Student: The target is UPF0235 protein UU65_C0001G0069: MKITVKVTPNARDNLVIPIEDDFRVRVTAPAGKGQANAKVIELISEYFKVPKSKVEIISGWNFREKIVKIETDEDK

The starting minibinder is: SLRAHIQMAADILDALEERGISPEVARRVQDLLRRLAEAVHAGDRREIRRLVRGSRDELRRLRRFLRRHRQ

Predicted structure:
Amino acid sequence: MKITVKVTPNARDNLVIPIEDDFRVRVTAPAGKGQANAKVIELISEYFKVPKSKVEIISGWNFREKIVKIETDEDK
Amino acid sequence: SLRAHIQMAADILDALEERGISPEVARRVQDLLRRLAEAVHAGDRREIRRLVRGSRDELRRLRRFLRRHRQ
Repeated sequence: MKITVKVTPNARDNLVIPIEDDFRVRVTAPAGKGQANAKVIELISEYFKVPKSKVEIISGWNFREKIVKIETDEDK
Repeated sequence: SLRAHIQMAADILDALEERGISPEVARRVQDLLRRLAEAVHAGDRREIRRLVRGSRDELRRLRRFLRRHRQ
């Protein structure tokens, strides 16, 4: 399963906001050195109730708009 | 539309926090977004409609305010 995520780093809170099939994700972590990306993976893992190992940013690693792959039971 | 409303609220919150403007107002917009996210997740169309209608005028005023101060 793949989703599009727009990320706000340096936010005052961590929040996952569904917008139809897309997501807006706010993280308190700064943008640099993969810190925001790590938090995005954590929050998406919690939102979809899957292990972090099944959540991967596959596009847009250095950009605010990202594509995130989530491995589901259908991948088995 | 709901998509446009949520995007406007999220953009407003991001701008308020980035500019350090009105922490109390930012908290109200943050609470709105949290409630909208919960209502969407639950599929609660009545709650979604209530939240959108109840916030429309304030969000439009905030957006106009932020546009004046964009630089």

Where do they meet?

Tutor: The binder's first helix faces target Arg24 and Arg26 and reaches acidic Glu20 and Asp22. Its second lies along the target strand carrying Ile17 and Pro18. All structures here are modelled, and each verdict on binding is predicted from them rather than measured.

Student: Binder Arg27 has no steady partner, while Leu33 rests on target Ile17. Does the Arg27Gln, Leu33Arg mutant bind more tightly?

Tutor: No, far less tightly by prediction, with no reliable placement. Putting charge against hydrophobic Ile17 may be costly.

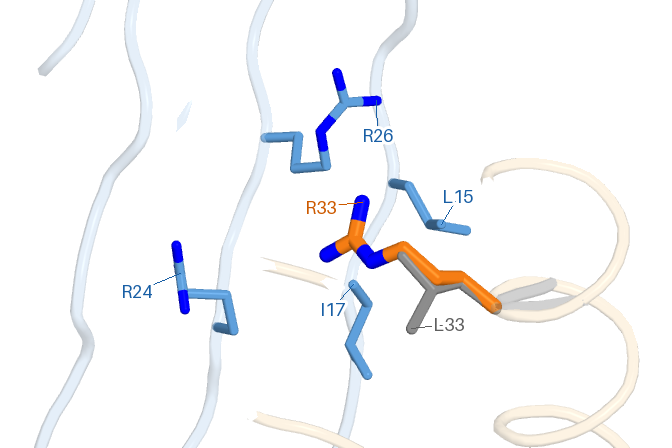
Leu33Arg is overlaid on the earlier pose, old side chain gray and new orange, with target Leu15, Ile17, Arg24 and Arg26 blue. Only one of the repeated predictions is pictured each time, with dashes for its possible hydrogen bonds; the discussion ignores those that don't recur across predictions.

Student: Asp11 forms a salt bridge with target Arg24, and Arg34 grazes target Leu15. Do Asp11Ala and Arg34Gln tighten or loosen the modelled complex?

Tutor: They loosen it greatly, leaving its geometry uncertain. Alanine cannot keep that bridge, a plausible cause.

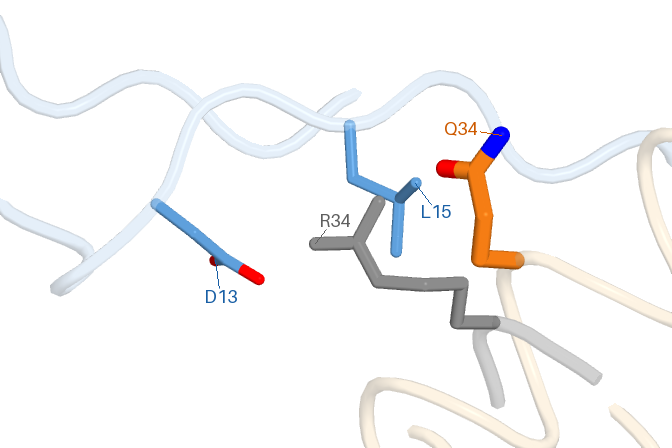
Arg34Gln appears with target Asp13 and Leu15.

Student: Glu17 pairs with target Arg26 and hydrogen-bonds to target Arg12's backbone; binder Ala26 lacks steady contact. Say whether Glu17Phe with Ala26Gln raises binding.

Tutor: It doesn't; predicted binding falls sharply. No clear pose emerges, perhaps because phenylalanine supports neither polar interaction.

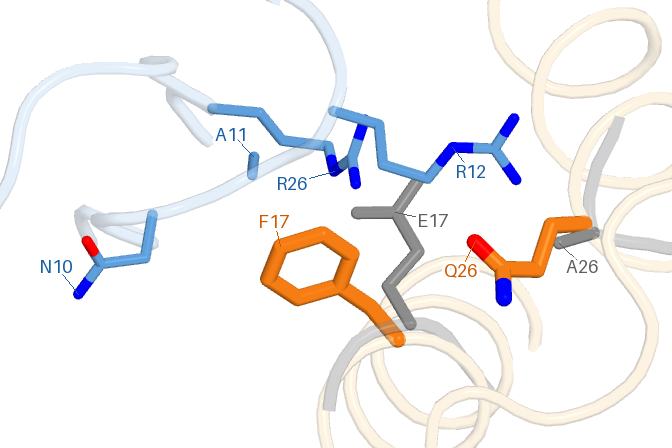
Glu17Phe and Ala26Gln are overlaid on the earlier pose near target Arg12 and Arg26.

Student: Arg3 bridges to target Glu20 and Asp22, and Asp14 to target Arg24 and Arg26. What is the impact of Arg3Asp with Asp14Met?

Tutor: Strongly negative, the model predicts. Docking becomes uncertain, probably because both charged patches lose a complementary partner.

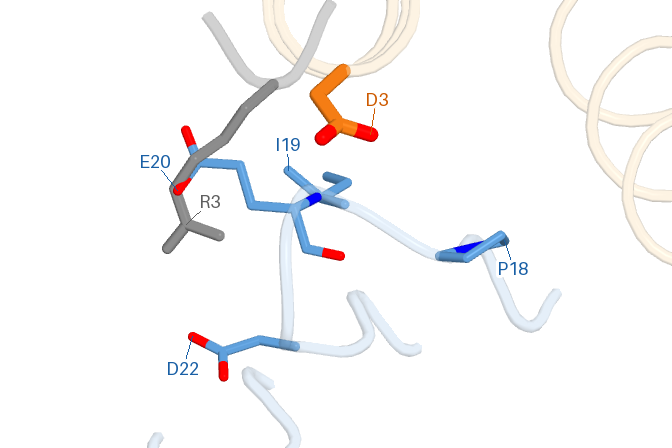
Arg3Asp appears with target Ile19, Glu20 and Asp22.

Student: Ala37 brushes target Val16, Ile17 and Pro18. Characterise the effect of Ala37Gln.

Tutor: Unfavourable: predicted binding suffers badly. The binder has no convincing position, suggesting too little room for glutamine against that strand.

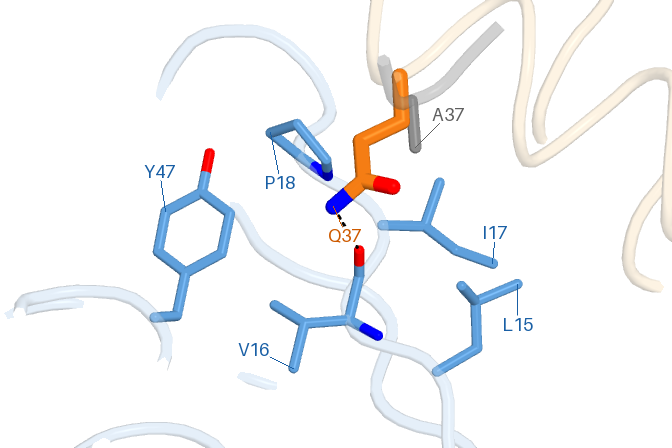
Ala37Gln appears with target Val16, Ile17 and Pro18.

Student: Glu17Ala and Leu33Ile alter the partners of target Arg26 and Ile17. Does this mutant bind more tightly?

Tutor: No, far less tightly in the model, and without a dependable pose. Losing the carboxylate could explain it, as could isoleucine's different branching.

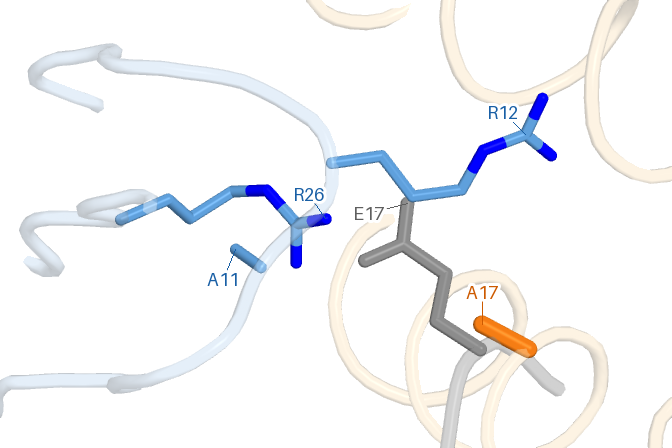
Glu17Ala appears with target Ala11, Arg12 and Arg26.

Student: Ala10 lies against target Arg24, and Asp14 hydrogen-bonds to target Thr8 besides making its bridges. Do Ala10Glu and Asp14Leu tighten or loosen things?

Tutor: They greatly loosen the modelled complex, leaving the contacts unresolved. An acid at position 10 may crowd the site or fail to replace the one removed.

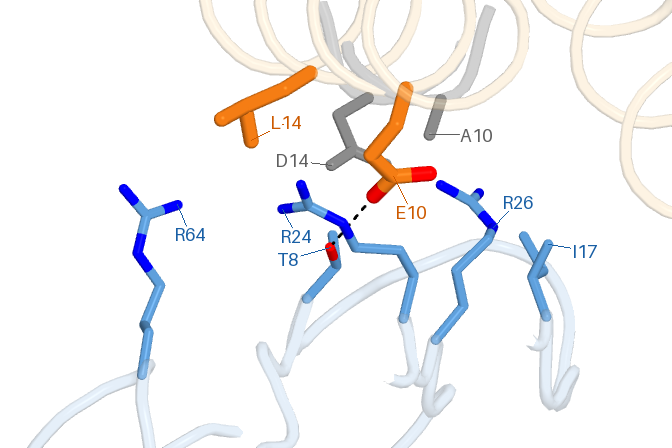
Asp14Leu and Ala10Glu appear with target Thr8, Arg24 and Arg26.

Student: Does Arg3Glu alone, changing the partner of target Glu20 and Asp22, raise binding?

Tutor: It doesn't; it lowers predicted binding steeply. No arrangement is trustworthy, presumably because attraction to those acids becomes repulsion.

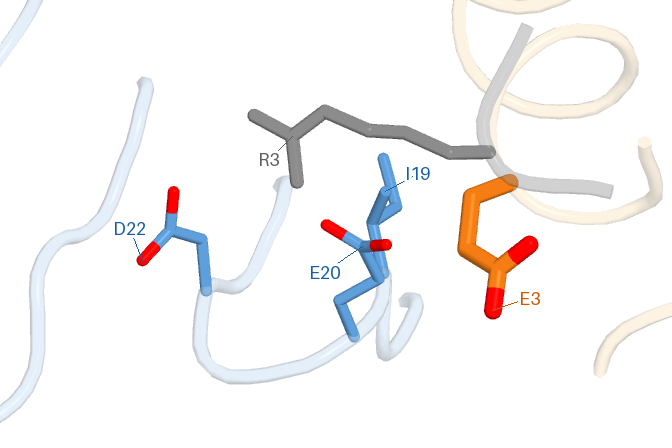
Arg3Glu appears with target Ile19, Glu20 and Asp22.

Student: Asp14 holds the target arginines, and His41 hydrogen-bonds to target Tyr47. How would you describe the impact of Asp14Trp with His41Val?

Tutor: Very negative, by prediction, with no settled pose. Tryptophan may be too bulky and nonpolar, though valine also forfeits a hydrogen bond.

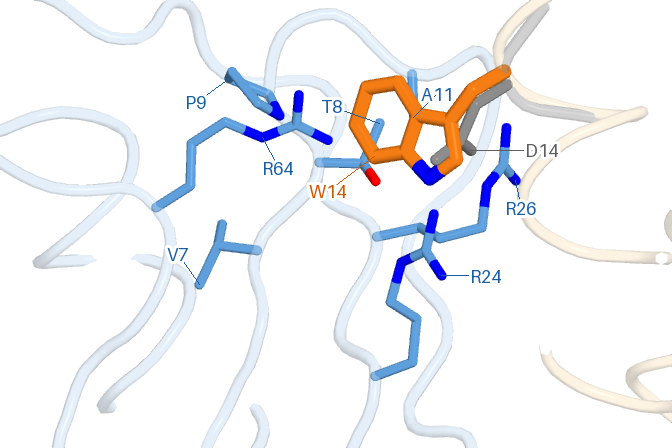
Asp14Trp is overlaid on the earlier pose near target Thr8, Arg24 and Arg26.

Student: Gln7 only skims target Ile19 and Arg24. Characterise Gln7Asn together with His41Arg, again beside target Tyr47.

Tutor: Favourable: predicted binding improves, and this mutant replaces the start as the incumbent. Asn7 hydrogen-bonds to target Arg24, Arg41 leans on Tyr47, and binder Glu17 no longer sits near the like charge of target Asp13. The shorter amide may fit Arg24 better, but neither substitution can claim the gain alone.

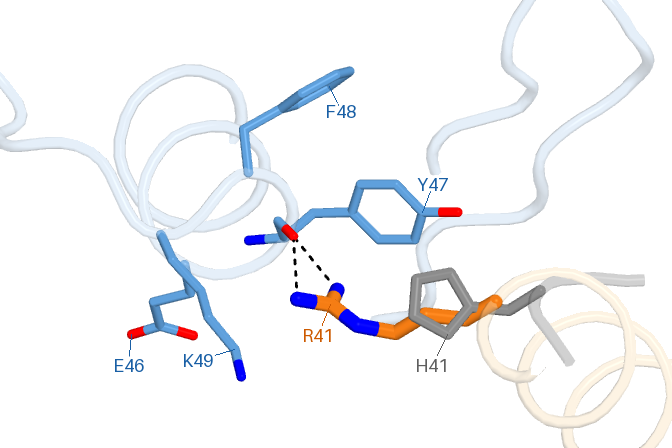
His41Arg appears with target Glu46, Tyr47 and Lys49.

Student: Leu13 touches target Arg26, and Arg41 target Tyr47. Does the Leu13Glu, Arg41Glu mutant bind more tightly than the incumbent?

Tutor: No, it is predicted to bind far less tightly, and cannot be placed reliably. Another acid beside binder Asp14 and Glu17 may be excessive, or the Tyr47 packing may suffer.

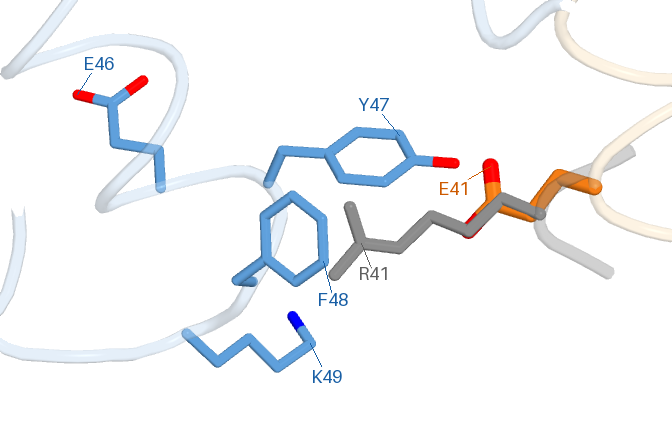
Arg41Glu appears with target Glu46, Tyr47 and Lys49.

Student: Glu17 engages target Arg12 and Arg26, while Gln30 now grazes target Asp13 and Leu15. Do Glu17Phe and Gln30Pro tighten or loosen the complex?

Tutor: They loosen it severely in the model, with no credible pose. Besides the lost acid, proline probably disturbs the second helix.

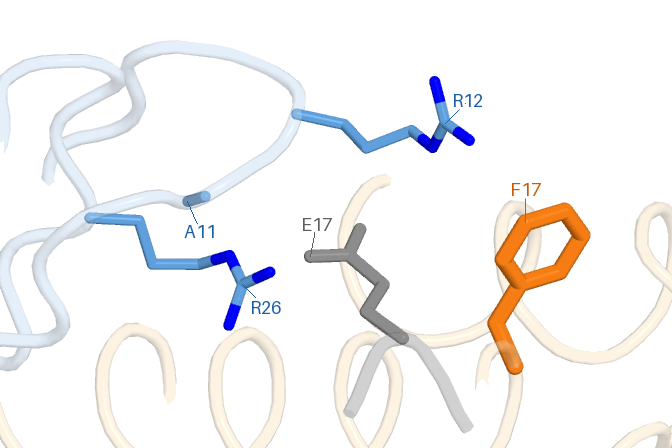
Glu17Phe is overlaid on the earlier pose near target Arg12 and Arg26.

Student: Say whether Leu13Lys with Arg41Tyr, at the contacts with target Arg26 and Tyr47, raises binding.

Tutor: It doesn't; computed binding drops heavily and placement is unclear. Lysine might repel Arg26, although tyrosine could also contribute.

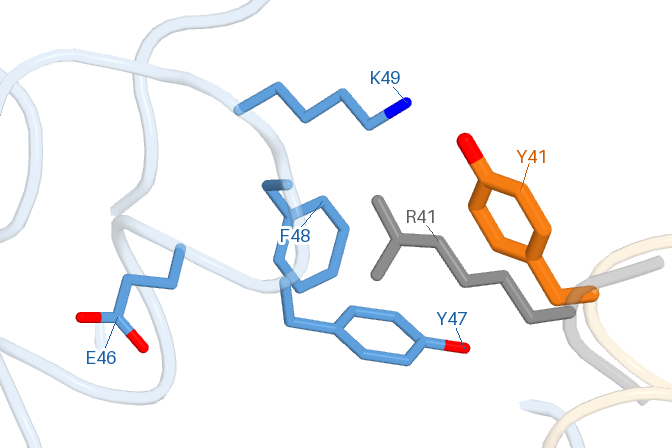
Arg41Tyr appears with target Glu46, Tyr47 and Lys49.

Student: Glu17Asp shortens the acid that reaches target Arg26 and Arg12's backbone. What is its impact?

Tutor: Negative, most likely, though the predicted loss is milder. Asp17 bridges to both arginines but loses the backbone hydrogen bond, and binder Asp14 loses a bridge the incumbent makes to target Arg64. Reach seems to matter as well as charge.

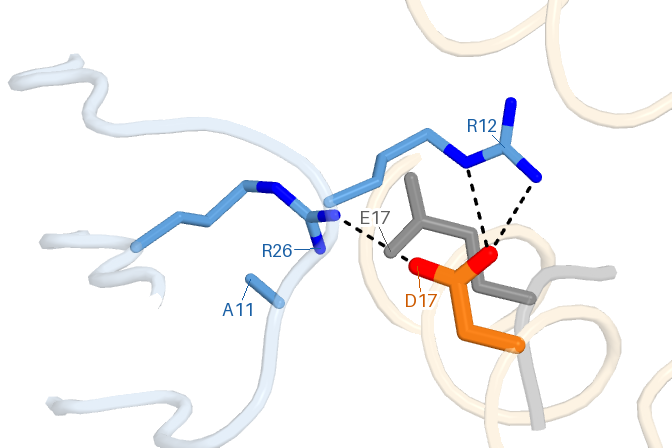
Glu17Asp appears with target Ala11, Arg12 and Arg26.

Student: Characterise Arg3His with Arg41Tyr, replacing the arginines that meet the target's acidic patch and Tyr47.

Tutor: Unfavourable: expected binding suffers greatly, and the pose is undetermined. Short, mostly neutral histidine probably cannot sustain the bridges, though tyrosine's share remains unknown.

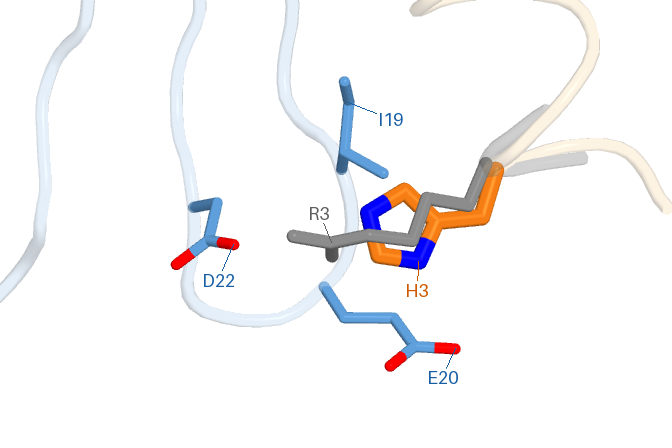
Arg3His appears with target Ile19, Glu20 and Asp22.

Student: Asp14 engages target Thr8, Arg24, Arg26 and Arg64; Arg34 rests on target Leu15. Do Asp14Glu and Arg34Ile give tighter binding?

Tutor: No, weaker, by prediction. Ile34 still meets Leu15, but Glu14 loses the Thr8 hydrogen bond and Arg26 bridge, and binder Glu17 loses its backbone bond to target Arg12. The longer acid plausibly upsets this network, though it is not tested alone.

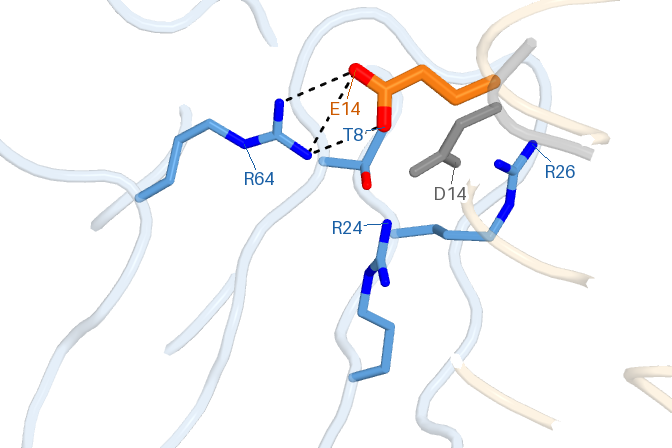
Asp14Glu appears with target Thr8, Arg24, Arg26 and Arg64.

Student: Asp11Met and Leu33His change the partners of target Arg24 and Ile17. Is the complex tighter or looser?

Tutor: Much looser in the model, with no well-defined arrangement. A missing salt bridge and a polar ring at a hydrophobic contact could both hurt.

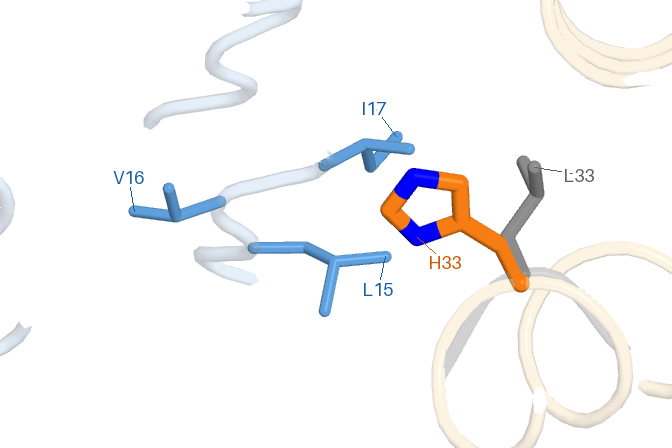
Leu33His is overlaid on the earlier pose near target Leu15, Val16 and Ile17.

Student: His5 has no lasting target contact, and Gln30 lightly touches target Asp13 and Leu15. Do His5Phe and Gln30Arg raise binding?

Tutor: They do, by prediction, and both join the incumbent. Arg30 settles against Asp13, while Phe5 still lacks a steady partner. Positive charge near that acid may help, but Arg30 also nears target Arg26, and binder Glu17 nears Asp13 again, so the contacts explain the gain only partly.

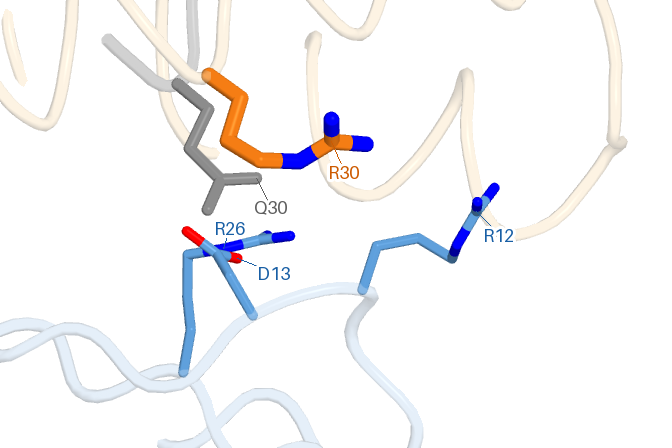
Gln30Arg appears with target Arg12, Asp13 and Arg26.

Student: Leu13 sits against target Arg26. How would you describe the impact of Leu13Ala?

Tutor: Positive, most likely: predicted binding improves, and the substitution is kept. Ala13 scarcely reaches Arg26, so added contact is not the explanation. Perhaps it relieves crowding without introducing the charge of glutamate or lysine.

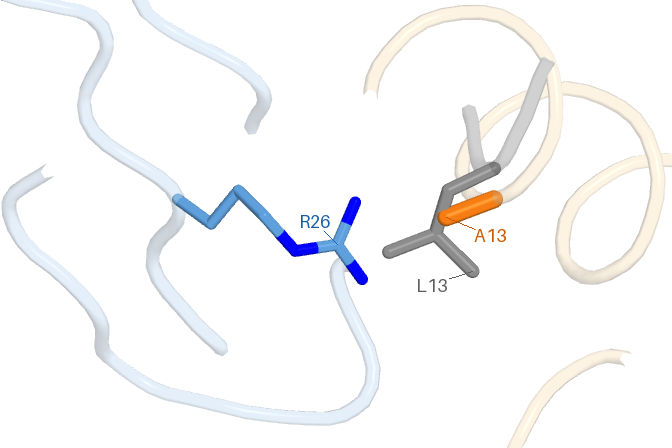
Leu13Ala appears with target Arg26.

Student: Which design is best overall?

Tutor: The one carrying His5Phe, Gln7Asn, Leu13Ala, Gln30Arg and His41Arg, predicted to bind far better than the start: SLRAFINMAADIADALEERGISPEVARRVRDLLRRLAEAVRAGDRREIRRLVRGSRDELRRLRRFLRRHRQ

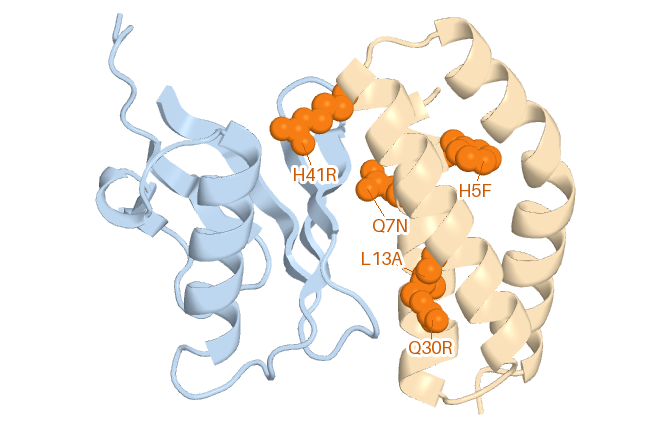
The final complex shows the target in pale blue and the binder in pale orange, with changed side chains as orange spheres.

Student: What does this target want from a binder?

Tutor: The predictions favour complementary charges with suitable reach. On the first helix, that means Arg3 facing target Glu20 and Asp22, and Asp11, Asp14 and Glu17 around target Arg24 and Arg26, alongside polar Asn7 and small Ala10 and Ala13. On the second, they favour nonpolar Leu33 and small Ala37 against target Ile17, with Arg30 by target Asp13 and Arg41 by target Tyr47.

They disfavour an acid at binder position 3, a shorter acid at 17 and glutamine's bulk at 37. Paired substitutions, which are weaker evidence, also argue against replacing Asp11, Asp14 or Leu33, adding charge at 13, or putting proline in the second helix.